# Designing a nanobody against a DUF1499 protein

The target is a DUF1499 domain-containing protein from Actinomycetes.

Target sequence: MGSSATTTIDLAVTPDRAVAAVQRVVADNRFTPGEPSPDGHVVAFRTRKTMLSWELDAVATVTEAGAGSRVELTVDTAPGRPKALLDGKKNRKSVEKLAAQVEAAATA

Starting nanobody, numbered sequentially along the chain: QVQLVESGGGLVQPGGSLRLSCAASGFFFSLLGFYWVRQAPGKGPEWLSHMNFDGSTIKYTDSVKGRFTISRDNAKNTLYLQMNSLKPDDTAVYYCVANYPGASTNQYWGQGTQVTVSS

Folding the sequences together gives this model.
């Protein structure tokens, strides 16, 4: 009964451009960025509370994949927030929505 | 700034117990996976235990299995290592090591805490 959700997307852009796409999604949604990673390819952030969901802690890890890049996104309900029985399903939908936003930002 | 700080080391007699702590700051702690690593004088690092971020995978090396227990408290942003039945061979500096999912090349290390097991 885990509340976390993970998805992976492959992008036709370089790792640096994939990172920029993730950072664009964070900025456009006014999410709270975490501390920068040493090589810049791990982007951590906290989403915003909505009427339907608590904040999520999120991390995007970007690696090389062939001529492009791979983004692994993981989310979980932020610490100290009420946990619900269906958090896993909600968080699955949230991570898929974030992945779609990242993919759109990378192709724009 | 991100930081990992180990504590709880010290001098203990053989057969004794210690609990090590690793306090994390500046991270989204619940998304961190962790390792405990020790380095004895004149030896290379020994990777003792691993816990992934949601606790669904917990592993131990054979030398500590059954004696050491890794655990975490996400509300306190703290990782633990309970060490029982300590032996002189457990004498080492103990480090916590953290990484986010998929980020094996972006490991964060603490400063270490000394454990000395001696009569």

All structures here are computed, and every effect on binding is a judgment from a model's assessment of the interface, not a measurement.

## F28Y/P101N

The F28Y/P101N variant ranks worse than the starting nanobody, which remains the working design. In CDR1, F28 lies across the target's G34, A44, F45, R46 and D57. In CDR3, P101 rests on target V59 and T74, and its backbone hydrogen bonds to T61. Both changes add polar groups, which may be costly to bury, but the variant has no reliable pose to show this.

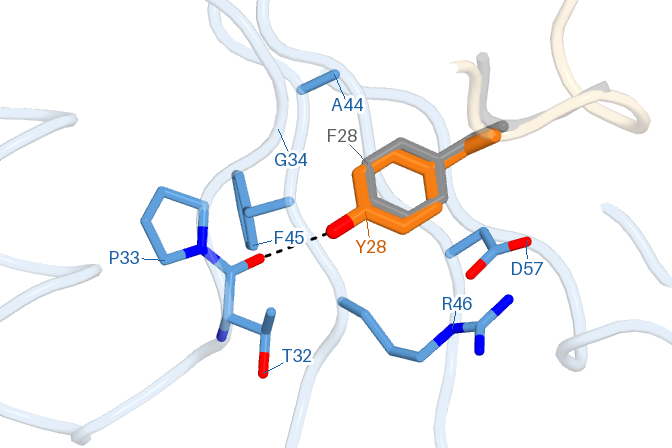
F28Y near target A44, F45 and R46, with the old side chain gray, the new one orange and target residues blue. Only one of the repeated predictions is pictured each time, with dashes for its possible hydrogen bonds; only those that persist from model to model count as bonds in the text.

## G26A/Y100R

With G26A/Y100R, predicted binding is sharply reduced. G26 in CDR1 only grazes target E35, whereas Y100 in CDR3 covers the target's nonpolar V42, A44 and V59. A flexible, charged arginine seems a poor match for that patch. The model cannot place the variant with confidence, and the alanine may share the blame.

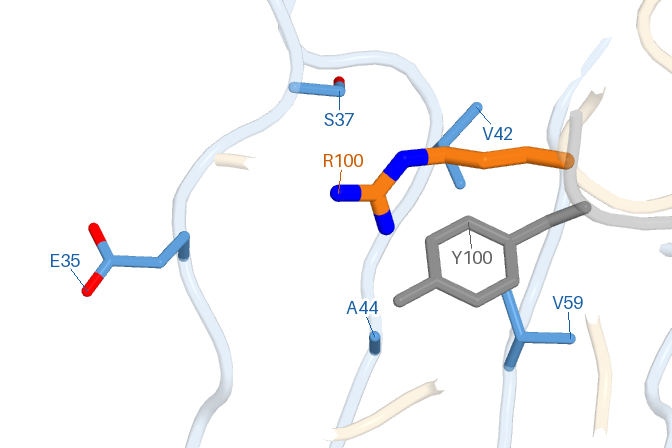
Y100R overlaid on the earlier pose, near target V42, A44 and V59.

## F28R/F53L/N106S

F28R/F53L/N106S ranks far worse and yields no dependable pose. Besides swapping the F28 ring for a charge, it removes the CDR2 ring that leans on target S4 and T74. It also shortens CDR3's N106, which hydrogen bonds to target D39 and touches V42. Any of these losses could matter.

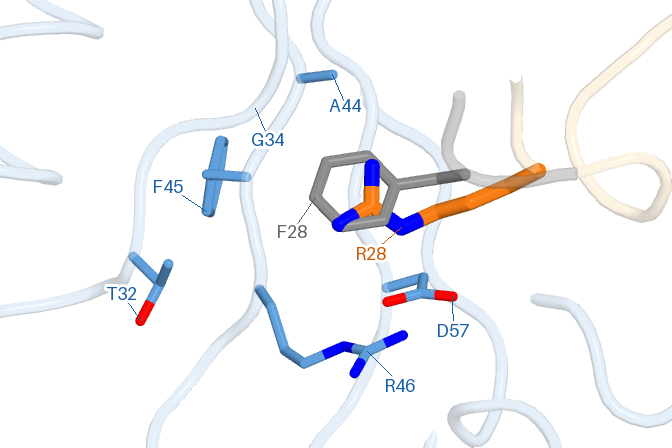
F28R beside target A44, R46 and D57.

## Y100R/G102A

Pairing Y100R with G102A also leaves predicted binding greatly reduced, and the pose uncertain. The binder's G102 only brushes target T61, T63 and E72, though a glycine may help the loop bend. Arginine at 100 has now fared badly with different partners, which suggests that the target's valines prefer the tyrosine ring.

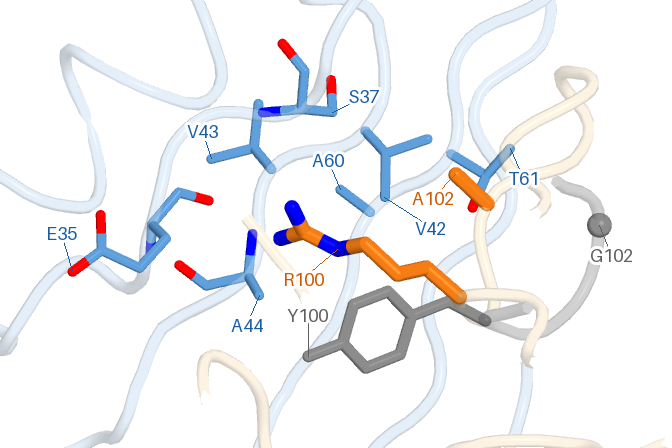
Y100R/G102A overlaid on the earlier pose, near target V42, A44 and T61.

## S30R/A103S

S30R/A103S ranks better and becomes the working design. The short S30 in CDR1 hardly reaches the target, but arginine forms a salt bridge with target D76 and hydrogen bonds to the T77 backbone. It also comes close to the like charge of target K83.

In CDR3, S103 skims target V42 and T61 just as alanine did, while N106 gains contacts with target S37, P38 and the D39 backbone. The salt bridge is the likeliest source of the improvement, though neither change is tested alone.

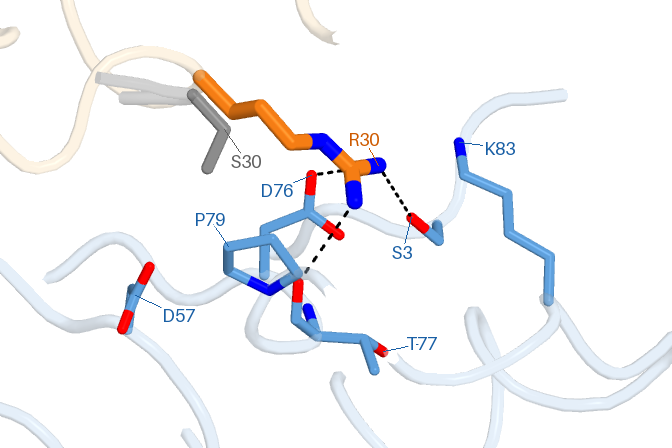
S30R with target D76, T77 and K83.

## F28L/Y100I

Predicted binding falls steeply with F28L/Y100I, and no trustworthy pose emerges. Both binder positions stay hydrophobic but lose their rings. Being greasy may not be enough here: the target strands around A44 probably suit a broad, flat side chain better than a small, branched one.

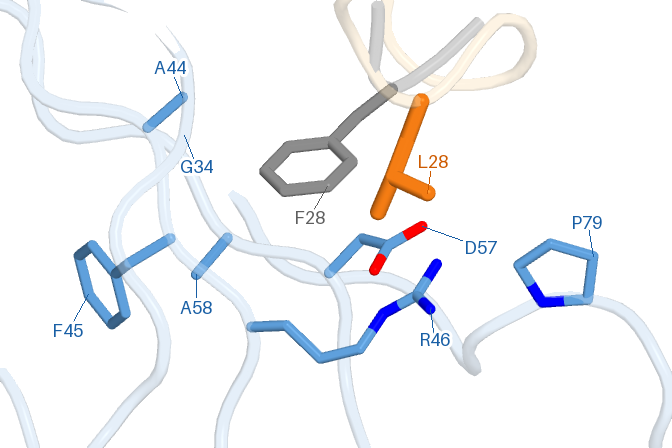
F28L overlaid on the earlier pose, near target A44, F45 and D57.

## L31G/P101F

The L31G/P101F variant ranks far below the working design. L31 in CDR1 normally sits against target D57, A58 and V59, and glycine leaves no side chain to fill that space. Phenylalanine, meanwhile, may be too bulky where the binder's backbone approaches target T61. Without a credible pose, both explanations are inferences.

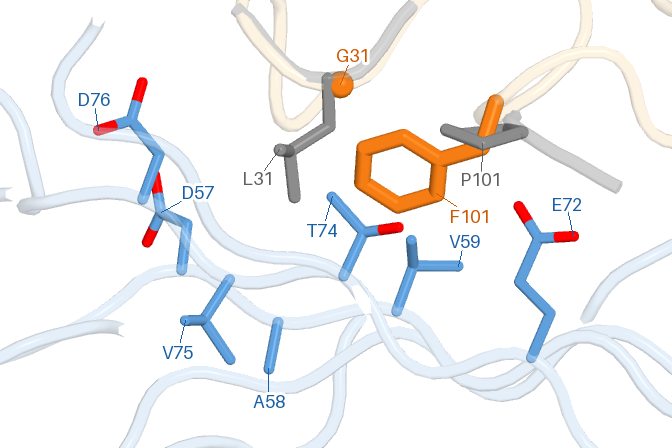
L31G/P101F overlaid on the earlier pose, near target D57, V59 and T74.

## L31Q/Q107K

L31Q/Q107K ranks much worse, and the model settles on no clear binding mode. Q107 in CDR3 has only a glancing contact with target P38, so suspicion falls more on L31Q. It brings a polar amide to the spot where leucine covered target A58 and V59.

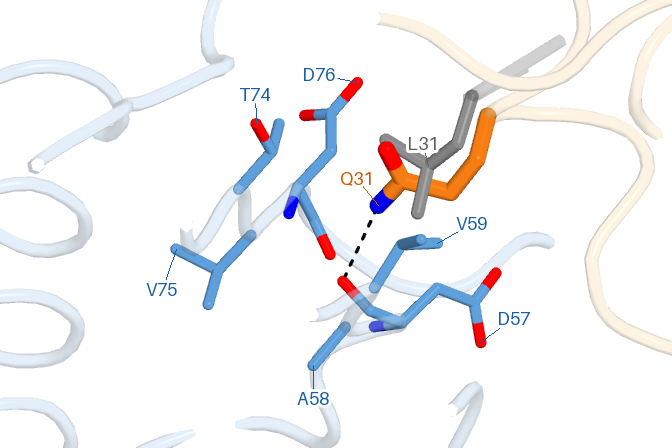
L31Q beside target D57, A58 and V59.

## Y100T/S103A/T105P

For Y100T/S103A/T105P, predicted binding is heavily reduced and the pose unresolved. Threonine is probably too small to span target V42, A44 and V59 as tyrosine does. The other changes affect CDR3 residues that only skim the target, although proline at 105 could reshape the loop.

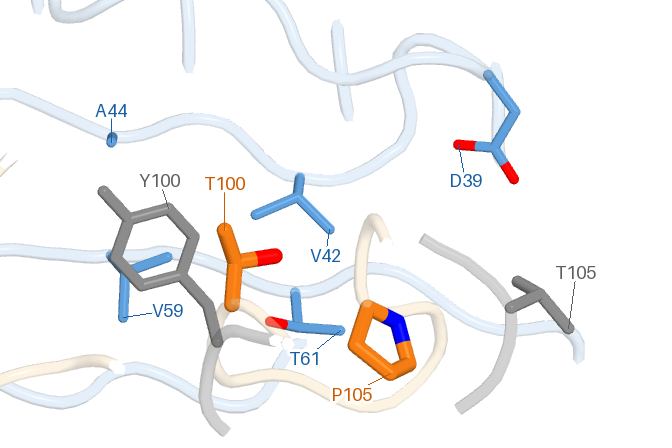
Y100T/T105P overlaid on the earlier pose, near target D39, V42 and V59.

## P101S/S104K

P101S/S104K comes out far worse, with no convincing placement on the target. The binder's S104 has no lasting target contact to lose. Serine at 101 could in principle keep the backbone hydrogen bond to target T61, but it puts a polar hydroxyl near V59 and T74. The contacts alone do not account for so large a drop.

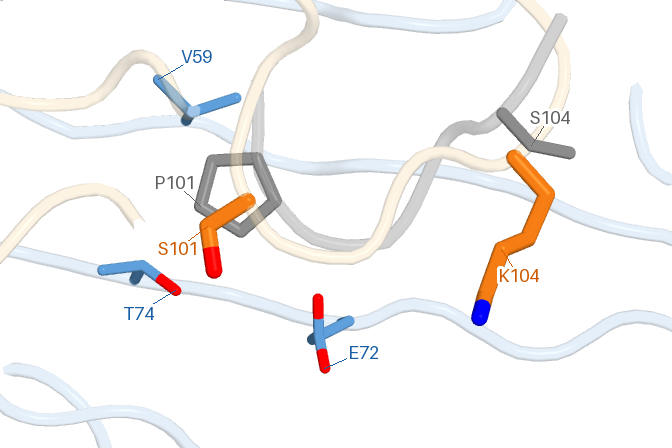
P101S/S104K with target V59, E72 and T74.

## P101L/G102D

A large fall in predicted binding follows P101L/G102D. Leucine adds bulk where CDR3 runs close to the target, and aspartate puts a negative charge near target E72. Crowding and repulsion are both plausible, but the pose is too uncertain to separate them.

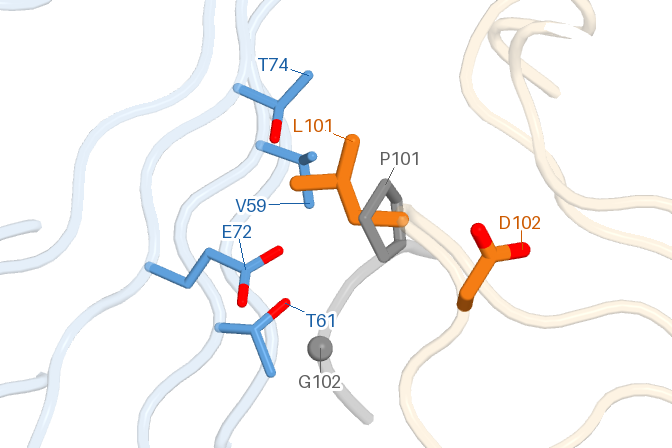
P101L/G102D overlaid on the earlier pose, near target T61, E72 and T74.

## F28L/G102Y

F28L/G102Y ranks far worse and also lacks a reliable pose. Leucine offers less surface than phenylalanine to the target's G34 and A44 region. Tyrosine forces a large ring into a CDR3 position that had no side chain, where there may be little room beside target T61.

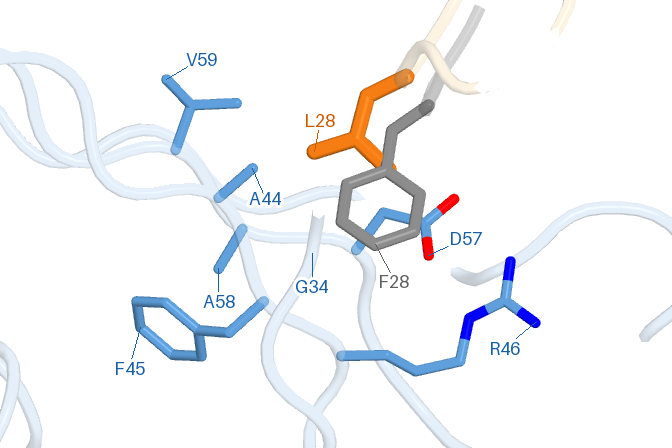
F28L near target G34, A44 and D57.

## R30K/N106P

Predicted binding is improved by R30K/N106P, and this variant takes over as the working design. Lysine keeps the salt bridge to target D76 and the hydrogen bond to the T77 backbone, without arginine's close approach to target K83.

Proline gives up all of N106's steady contacts with target S37, P38, D39 and V42, while the binder's G102 gains a backbone hydrogen bond to target E72. Less repulsion, a stiffer CDR3 or both could explain the gain.

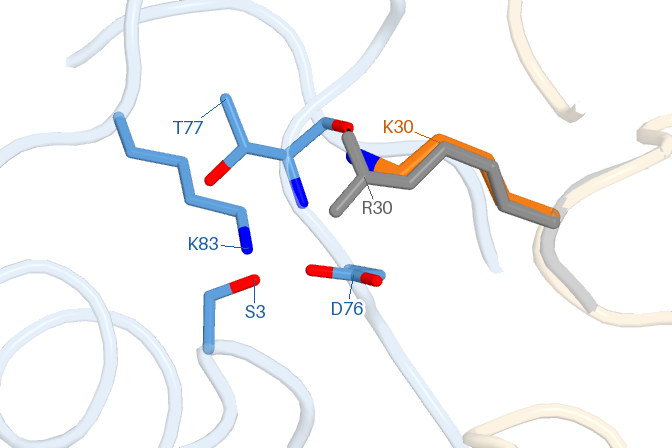
R30K with target D76, T77 and K83.

## P101A/S104R/P106N

P101A/S104R/P106N ranks worse. Alanine preserves proline's backbone hydrogen bond to target T61 and its contact with T74, and R104 finds no steady partner. N106 returns to target P38, D39 and V42, but the bond from binder G102 to target E72 disappears. Removing both prolines may loosen CDR3, a cost that contacts alone would not reveal.

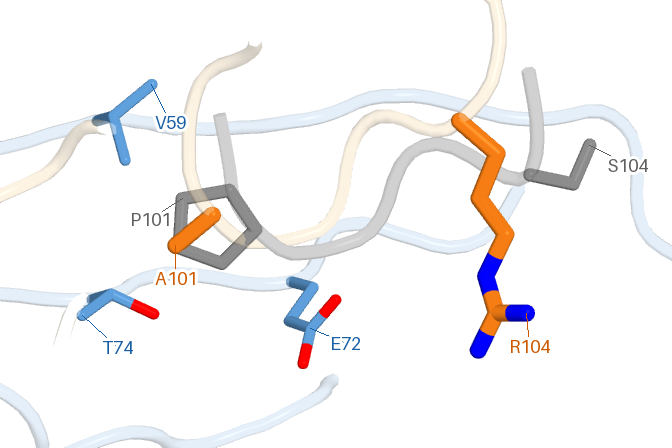
P101A/S104R with target V59, E72 and T74.

## N99Q/S104R/P106N

With N99Q/S104R/P106N, predicted binding is essentially unchanged, so the working design stays. Neither Q99 nor R104 in CDR3 engages the target steadily. N106 again recovers its contacts around target D39, and binder G102 again loses its bond to target E72. In this combination, the asparagine's hydrogen bonds bring no net benefit.

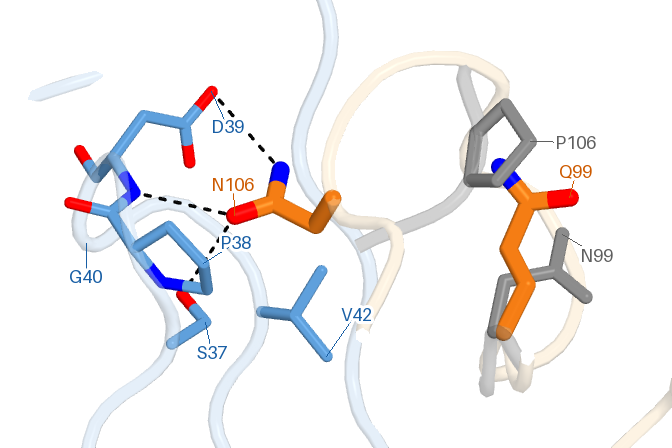
P106N/N99Q with the earlier binder overlaid on the new pose, near target P38, D39 and V42.

## F28L/F53I/D54N

F28L/F53I/D54N ranks far worse. Leucine at 28 still reaches target A44 and D57 but no longer covers G34, F45 or R46. In CDR2, I53 only grazes target S4 and T74, which the ring had pressed against, and N54 remains marginal near the target's N-terminus. Binder Y100 also slips off target A44. Together, these losses suggest that the aromatic rings help seat the whole interface.

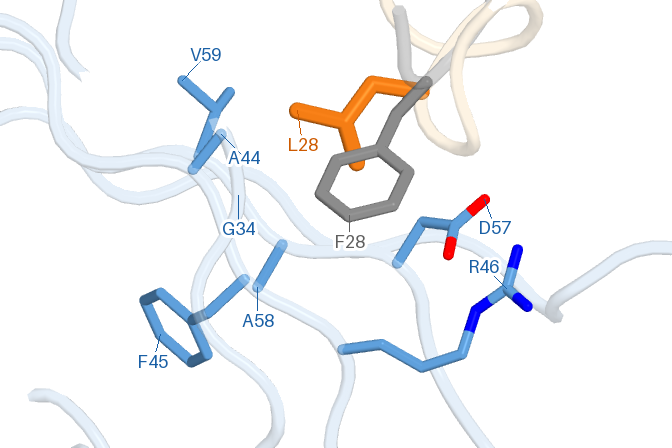
F28L against target A44 and D57, with G34, F45 and R46 nearby.

## N52S/N99Q/P101A

N52S/N99Q/P101A ranks better and is adopted as the working design. Position 52 in CDR2 and position 99 in CDR3 make no steady target contact before or after. A101 keeps the backbone hydrogen bond to target T61 and the contact with T74, while binder G102 loses its bond to target E72.

These contacts do not explain the gain, which may come from loop shape. P101A also appeared in a variant that ranked worse, so alanine looks acceptable in this context without being clearly beneficial.

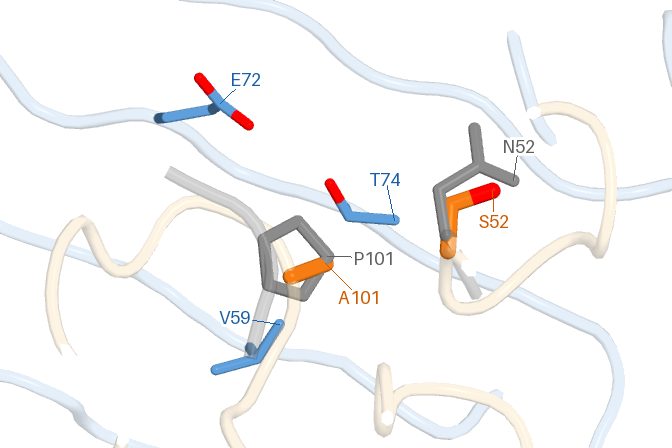
P101A/N52S with target V59, E72 and T74.

## L31M/F53V

L31M/F53V greatly reduces predicted binding. Methionine keeps target D57 and V59, leaves A58, and extends to T74, V75 and D76, while valine at 53 loses steady contact altogether. Elsewhere, binder F28 loses target G34 and R46, and binder Y100 loses target A44. The longer methionine, the missing ring or both appear to shift the nanobody on the strands.

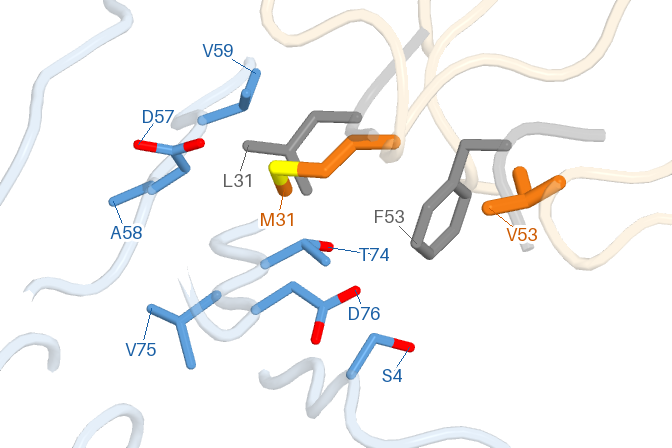
L31M/F53V with target S4, D57, V59 and T74.

## What the predictions favor

The best design is the N52S/N99Q/P101A variant, which carries S30K/N52S/N99Q/P101A/A103S/N106P relative to the start. It ranks far better than the starting nanobody, and its interface is predicted with confidence.

Final sequence: QVQLVESGGGLVQPGGSLRLSCAASGFFFKLLGFYWVRQAPGKGPEWLSHMSFDGSTIKYTDSVKGRFTISRDNAKNTLYLQMNSLKPDDTAVYYCVAQYAGSSTPQYWGQGTQVTVSS

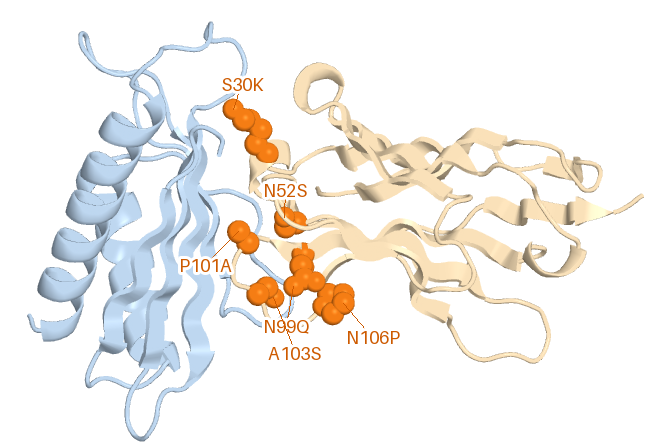
The final complex, with the target pale blue, the binder pale orange and the changed side chains as orange spheres.

The predictions favor a set of nonpolar side chains laid across the target's strands. Keep binder F28 over target G34, A44, F45, R46 and D57, and binder Y100 over target V42, A44 and V59. Keep leucine at 31 against target D57, A58 and V59, and the F53 ring against target S4 and T74. Every variant that altered one of these ranked lower, though always alongside other changes.

At binder position 30, the favored side chain is positive and long enough to reach target D76 and the T77 backbone. Lysine does this while staying clear of target K83. Position 101 suits a compact proline or alanine, with its backbone bonded to target T61, followed by glycine at 102. At the edges, binder Q1 and V2 meet target E35, and binder Y108 meets target P38.

Avoid trading the rings for smaller aliphatic or charged residues, and be wary of bulk or polarity at 31, 101 and 102. Positions 52, 99, 103 and 106 look more forgiving. Extra hydrogen bonds around target D39 are not required, since the best design does without them.